Designing a minibinder for a DUF3124 protein

The target is a bacterial DUF3124 domain-containing protein.

Target sequence: MNTGQIRTIPWALFFFIGFLYLASCQKILGTFTPVYYNIANNTNNQLSVFYAYNPHDGGQPYDSILTIEAGQKRTLVVQLFSYHYAENPESEDTLRLITQLLVFDSDSVVSQKNFRLTKYWKFSEYATKSELGLNIKSHDF

Starting binder: MSELYTMSSGVAFEVRQEKGKLIATIKTPRGQEIHIIVESPDPDDEIIEVIERVVEEIEEEEEEDEQ

The predicted pose of the binder on its target:
């Protein structure tokens, strides 16, 4: 019997292979998907956006105002669901989360477009997030 | 009732419970207060990790626009 055939697989190689396997499993298991409510300013001017949202019935609504420079995009609010969520959370004709939305141009002229209509928000799904995007153009004023 | 979390980058956010949901609040460098509304009643390590990822993405977006 020949004991000189001891197959030596480096301990580092076994450990390294095991570590790679664990890291790969980590990347497969996502449990929550954020949905970003974003506004893109596709005009040549700064915009001011007043918005309000209510995270739950009977709660105090939140409101804020933000400025979006020409050509930029900003996040208003994010919803994080407990499942991998491939479906658009806004199923009604008007947004459920955002309860007020007013957009002003650089001369404080308010857009007459009802940006709360869901049809103006494009739902996009990505690997680790989803987006509800509103694109504001110069002719919206 | 709120808990403060500080990321390794130094960015901080608060998490509070509200009627069966978690509300994370961050303040961007421009002073905008952004809420992350979590459809879960209790925090755990996975939820906090996802919130941190969202915070990083928002902060990164702000940095790009300031350039």

Every structure and outcome here is a computer prediction, with nothing measured at the bench.

The first design changes binder valine 38 to tyrosine and valine 54 to phenylalanine. Strand residue Val38 rests on target Leu80, and helix residue Val54 on target Pro34, Tyr36 and Val78. Versus the starting baseline, the pair is predicted to bind far worse. Tyr38 adds target Phe32 and Ser82, but neighboring strand contacts disappear, suggesting crowding.

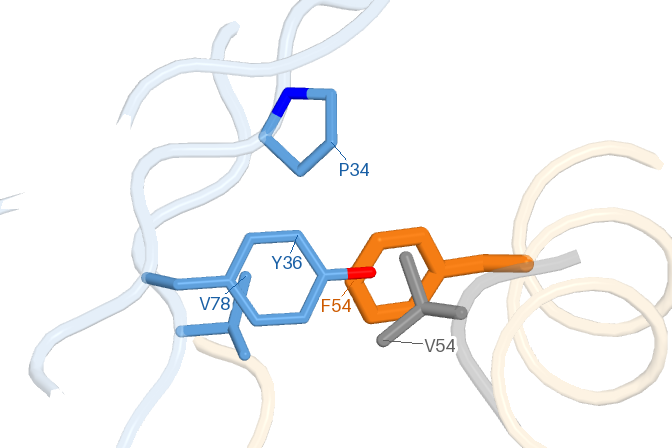
Valine 54 to phenylalanine by target Pro34, Tyr36 and Val78, with the old side chain gray, the new orange and the target blue. The close-ups each come from a single predicted structure, whose polar contacts are dashed; the text follows the consensus of the predictions, so the two can differ.

Next come glutamate 57 to aspartate and glutamate 66 to leucine. The binder's Glu57 hydrogen-bonds to target Tyr36 and salt-bridges to Lys129, while its Glu66 has no steady partner. The substitutions leave predicted binding about where it was. The shorter acid keeps both bonds, and the leucine finds no lasting contact.

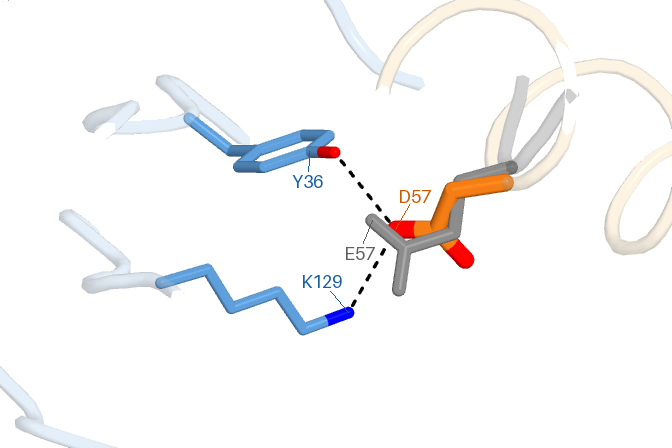
Glutamate 57 to aspartate beside target Tyr36 and Lys129.

In the binder's loops, lysine 19 goes to glycine and glutamate 39 to aspartate. The lysine leans on target His56; the glutamate hydrogen-bonds to target Gln79 and the Leu80 backbone. The modelled interaction benefits, and this becomes the baseline. Gly19 hardly reaches His56 and Asp39 loses Gln79, while binder Glu33 gains a hydrogen bond to target Tyr62. The contacts don't clearly explain the improvement.

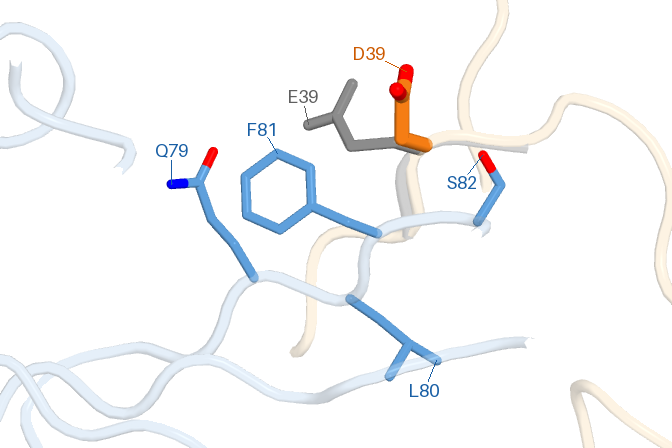
Glutamate 39 to aspartate near target Gln79, Leu80 and Phe81.

On the binder's helix, glutamate 57 becomes arginine and glutamate 61 methionine, replacing the partners of target Tyr36, Lys129 and Thr75. The binder's grip is expected to hold about steady. Arg57 puts a positive charge near Lys129, and Met61 lies against target Lys73 and Arg74. Either the lost bonds matter little or new packing offsets them.

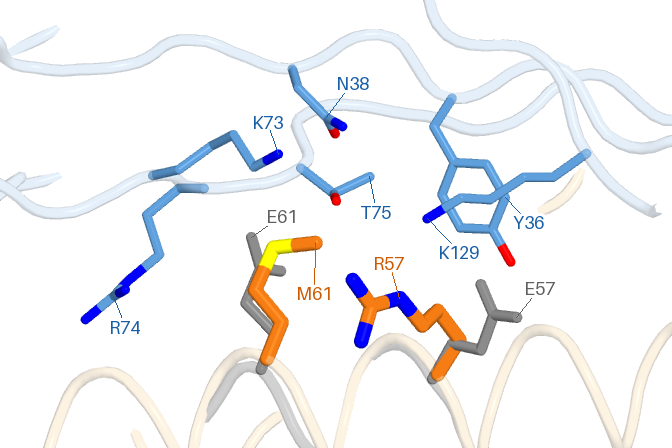
Glutamate 57 to arginine and glutamate 61 to methionine near target Tyr36, Lys73, Arg74 and Lys129.

Another design takes serine 40 to isoleucine and glutamate 46 to leucine. The loop serine grazes target Phe32, and the helix glutamate hydrogen-bonds to target Thr31. Predicted binding is sharply reduced. Ile40 packs against target Phe32, Leu80, Phe81 and Ser82, but binder Val38 loses Leu80 and the Thr31 bond goes. Either displacement or the missing bond could be responsible.

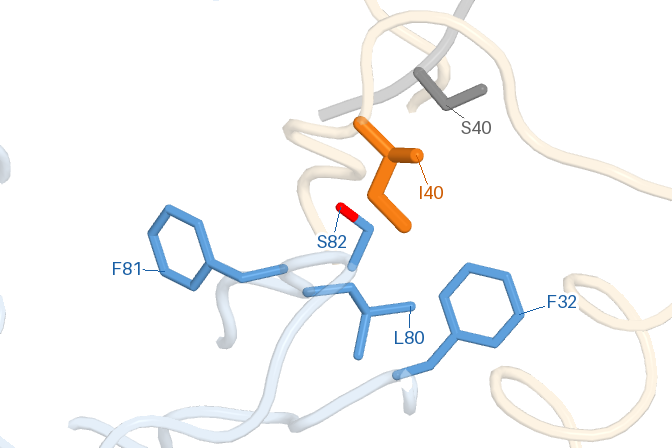
Serine 40 to isoleucine among target Phe32, Leu80, Phe81 and Ser82, with the old binder overlaid on the new pose.

Aspartate 39 to isoleucine is paired with isoleucine 47 to phenylalanine. The aspartate touches target Leu80 and Phe81, and the helix isoleucine touches target Phe32. This variant is predicted to bind less tightly than the baseline. Those contacts survive, but binder Glu46 loses target Thr31, perhaps because the ring next door shifts the helix.

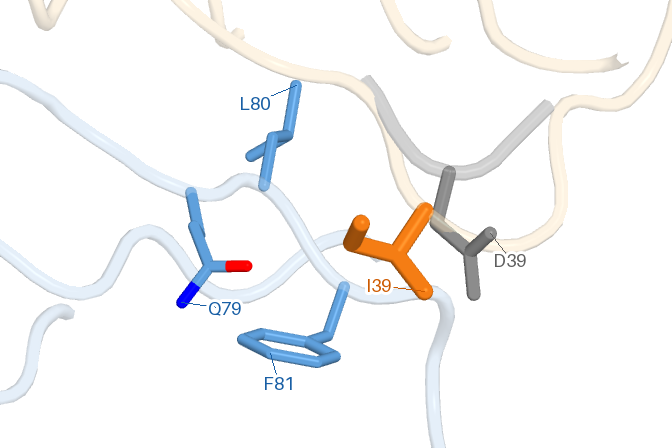
Aspartate 39 to isoleucine beside target Gln79, Leu80 and Phe81.

Now isoleucine 34 becomes leucine and aspartate 65 glutamine. The strand isoleucine only brushes target Thr75, Leu76 and Val77; the helix aspartate contacts target Gln72 and salt-bridges to Arg74. The design binds better in the prediction and becomes the baseline. Leu34 settles onto Thr75, Gln65 trades the salt bridge for a hydrogen bond to the target's Lys73 backbone, and binder Arg30 bonds to Gln72. Either substitution may improve the local fit.

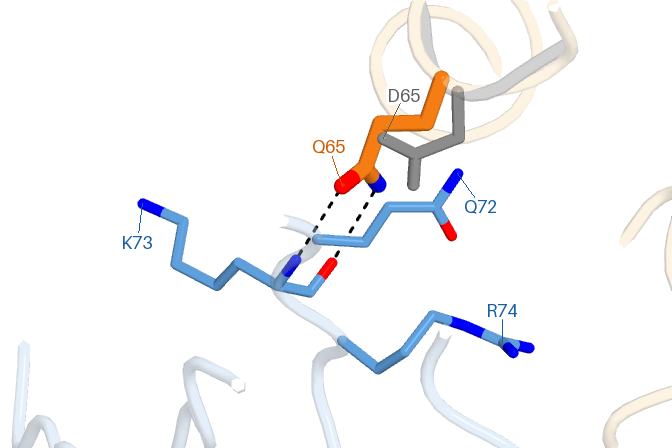
Aspartate 65 to glutamine beside target Gln72, Lys73 and Arg74.

Glutamine 32 to lysine comes with glutamate 57 to aspartate. The strand glutamine hydrogen-bonds to target Tyr51 and the Thr75 backbone; the glutamate holds target Tyr36 and Lys129. Their computed effect is to reduce binding. Asp57 keeps its bonds and was tolerated earlier, so suspicion falls on Lys32, which loses the glutamine's bonds.

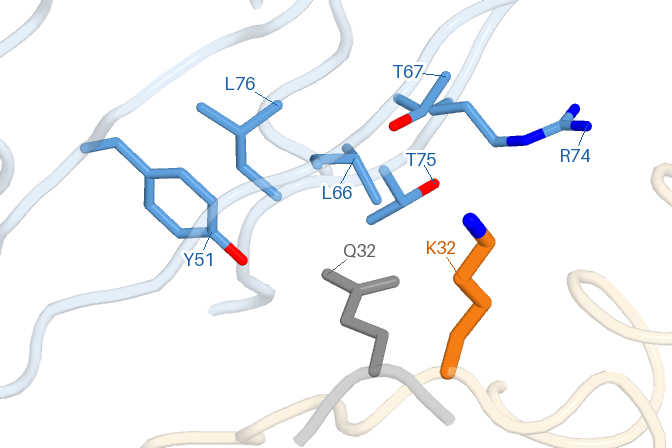
Glutamine 32 to lysine near target Tyr51, Leu66 and Thr75.

Within the helix, isoleucine 47, which touches target Phe32, becomes valine, and valine 55, with no steady partner, becomes isoleucine. The modelled interaction is essentially unaffected. Val47 still reaches Phe32 and Ile55 adds no contact, so a smaller hydrophobic residue seems sufficient at 47.

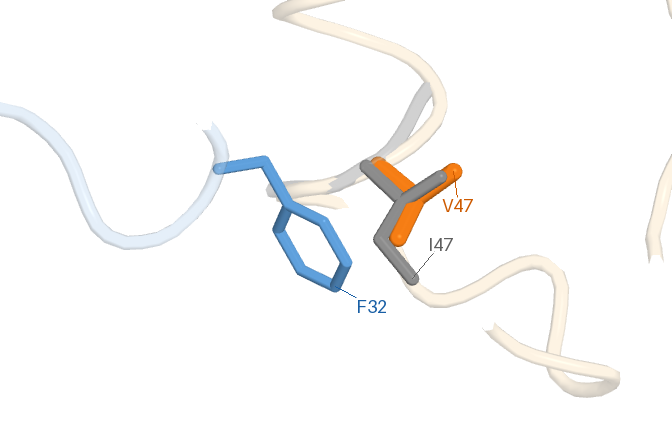
Isoleucine 47 to valine against target Phe32.

The next design combines glutamine 32 to lysine with isoleucine 47 to valine, altering the partners of target Tyr51, Thr75 and Phe32. The binder's hold is predicted to loosen. Val47 keeps Phe32, while Lys32 again loses the hydrogen bonds. An amide can both donate and accept them, whereas lysine only donates, which may explain the cost.

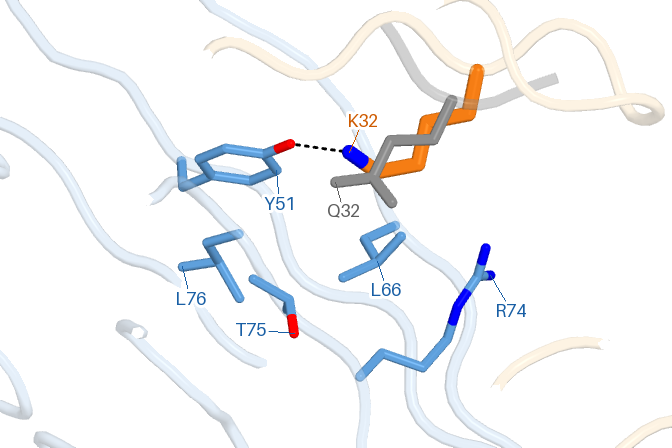
Glutamine 32 to lysine near target Tyr51, Arg74 and Thr75.

Glutamate 18 to arginine and glycine 19 to glutamine sit where a binder strand turns into a loop. The glutamate hydrogen-bonds to target His56, which the glycine skims. Predicted binding is roughly maintained. Arg18 packs on His56 without the bond, which appears dispensable, and Gln19 just grazes target Asp57.

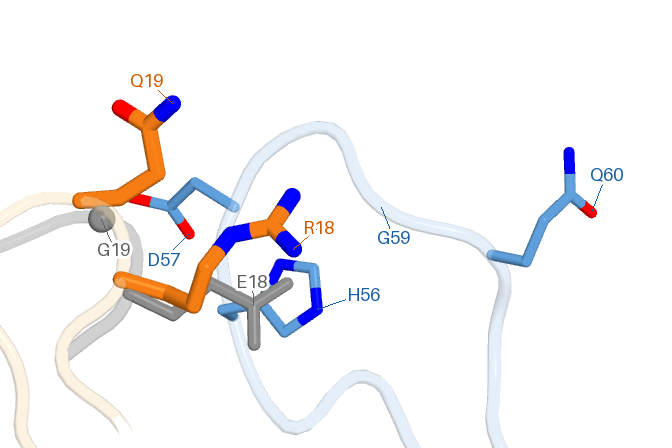
Glutamate 18 to arginine and glycine 19 to glutamine near target His56 and Asp57.

Isoleucine 47 to valine returns with isoleucine 51 to valine. These helix residues touch target Phe32 and, faintly, Leu80, respectively. The variant is expected to bind about as tightly as the baseline. Both valines keep those contacts, so the trimmed methyl groups probably contribute little.

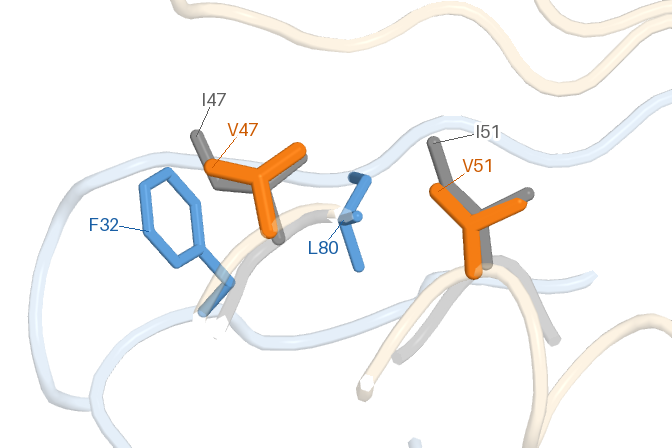
Isoleucines 47 and 51 to valine near target Phe32 and Leu80.

Also on the helix, valine 50 goes to asparagine and valine 54 to methionine. The first rests on target Leu80, the second on target Pro34, Tyr36 and Val78. Versus the baseline, the model has this binding worse. Asn50 moves to target Phe32, and Met54 gains Leu80 but loses Tyr36 and Val78. A polar amide may suit this greasy patch poorly, or a longer side chain may fit badly at 54.

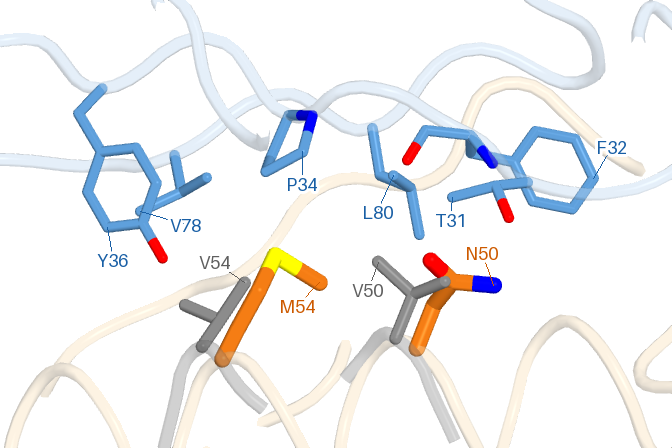
Valine 50 to asparagine and valine 54 to methionine near target Phe32, Pro34, Tyr36, Val78 and Leu80.

Glycine 19 to tyrosine joins valine 38 to leucine. The glycine skims target His56, and the valine nestles against target Phe32 and Leu80. Together they cut predicted binding substantially. Tyr19 packs on His56, while Leu38 loses Phe32. Both designs that enlarge binder Val38 fare badly, hinting at a tight space, though neither isolates it.

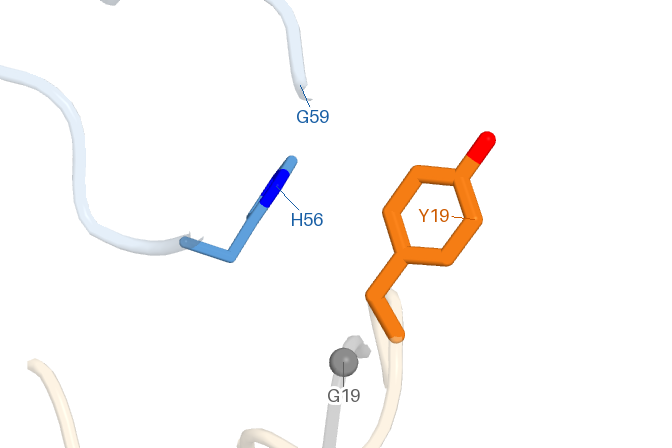
Glycine 19 to tyrosine beside target His56.

Glutamate 18 to arginine is now paired with isoleucine 58 to valine. The glutamate bonds to target His56; the helix isoleucine lies on target Tyr36 and Thr75. The computed interaction is little changed. Arg18 still touches His56 and Val58 only brushes Tyr36, suggesting that both positions have some slack.

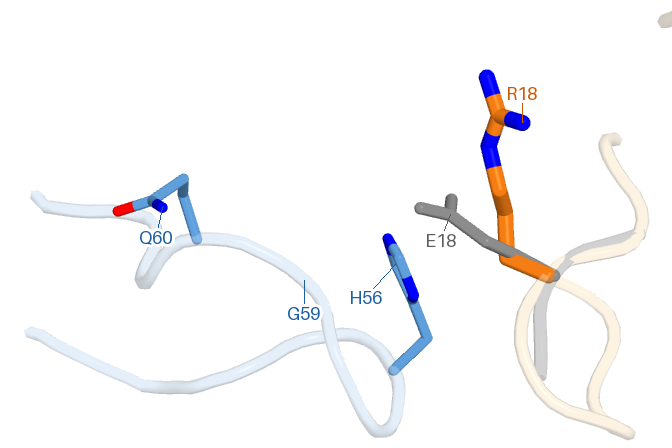
Glutamate 18 to arginine beside target His56.

Along the binder's contact strand, glutamine 32 becomes lysine and leucine 34 threonine. The glutamine bonds to target Tyr51 and Thr75, and the leucine rests on Thr75. The hold is expected to loosen. Lys32 loses its bonds and sits near the like charge of target Arg74, while Thr34 makes only glancing contact. Both could contribute.

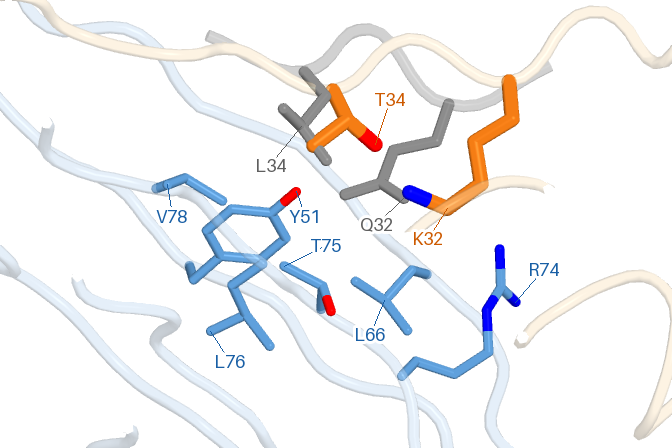
Glutamine 32 to lysine and leucine 34 to threonine near target Tyr51, Arg74 and Thr75.

Next are serine 40 to alanine and glutamate 61 to isoleucine. In this baseline the serine touches target Phe32, and the glutamate scarcely reaches target Lys73. Modelled binding stays about the same. So do the contacts, probably because alanine is similarly small and position 61 is peripheral.

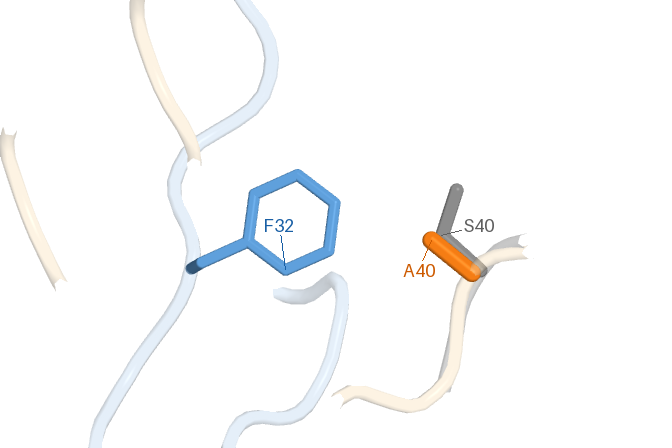
Serine 40 to alanine beside target Phe32.

Leucine 34 to glycine comes with isoleucine 37 to threonine. On the binder's strand, the leucine covers target Thr75 and the isoleucine target Tyr53, Pro55 and Val77. This variant is predicted to bind far less tightly. Gly34 has no steady contact, and Thr37 hydrogen-bonds to Tyr53 but loses Val77. Lost hydrophobic packing is a likely cause, and glycine may also destabilize the strand.

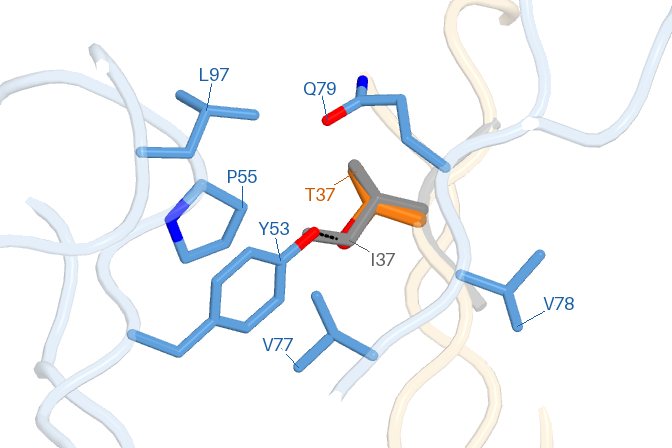
Leucine 34's strand neighbor, isoleucine 37, changed to threonine among target Tyr53, Pro55 and Val77.

Glutamate 18 to threonine accompanies valine 50 to tryptophan, replacing partners of target His56 and Leu80, respectively. The prediction has it binding about as well as the baseline. Thr18 keeps the hydrogen bond. Trp50 spreads over target Phe32, Pro34 and Leu80, but binder Ile36, Val38 and Ser40 lose contacts there, so gains and losses may cancel.

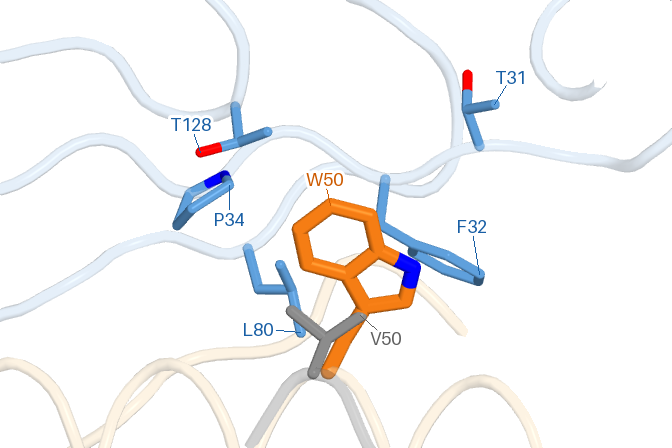
Valine 50 to tryptophan against target Phe32, Pro34 and Leu80.

The best design overall carries lysine 19 to glycine, isoleucine 34 to leucine, glutamate 39 to aspartate and aspartate 65 to glutamine. It is predicted to bind better than the start, with a confidently modelled interface.

Final binder: MSELYTMSSGVAFEVRQEGGKLIATIKTPRGQELHIIVDSPDPDDEIIEVIERVVEEIEEEEEEQEQ

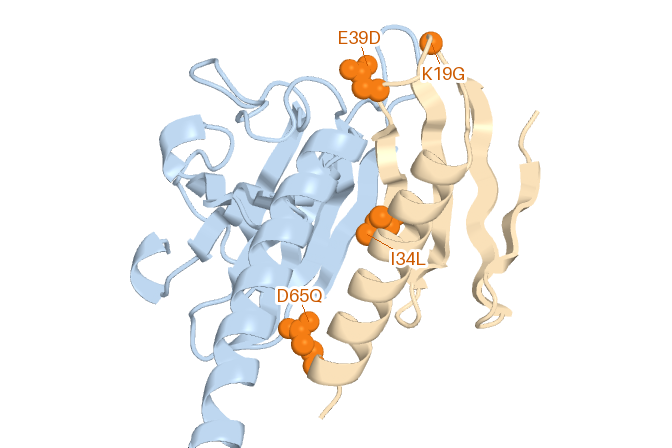
The final complex, with the target pale blue, the binder pale orange and the changed side chains as orange spheres.

The predictions favor a binder strand whose backbone, at His35, Ile37 and Asp39, pairs with target Val78 and Leu80. Along that strand they favor glutamine at 32 for target Tyr51 and Thr75, leucine at 34 against Thr75, and a hydrophobic residue at 37 against target Tyr53, Pro55 and Val77. Over the target's hydrophobic patch of Phe32, Pro34, Val78 and Leu80, they favor valines at binder 38 and 54, a small residue at 40, isoleucine or valine at 47, and a nonpolar one at 50. Glutamine at 65 appears to suit target Gln72 and Lys73, while binder positions 18, 57 and 61 tolerate variety.

The models argue against lysine at binder 32, trimming the strand's hydrophobic side chains, and adding bulk at 38, 40, 47 or 54. Since substitutions come in pairs, these preferences remain inferences, and the case against lysine at 32 is the best supported.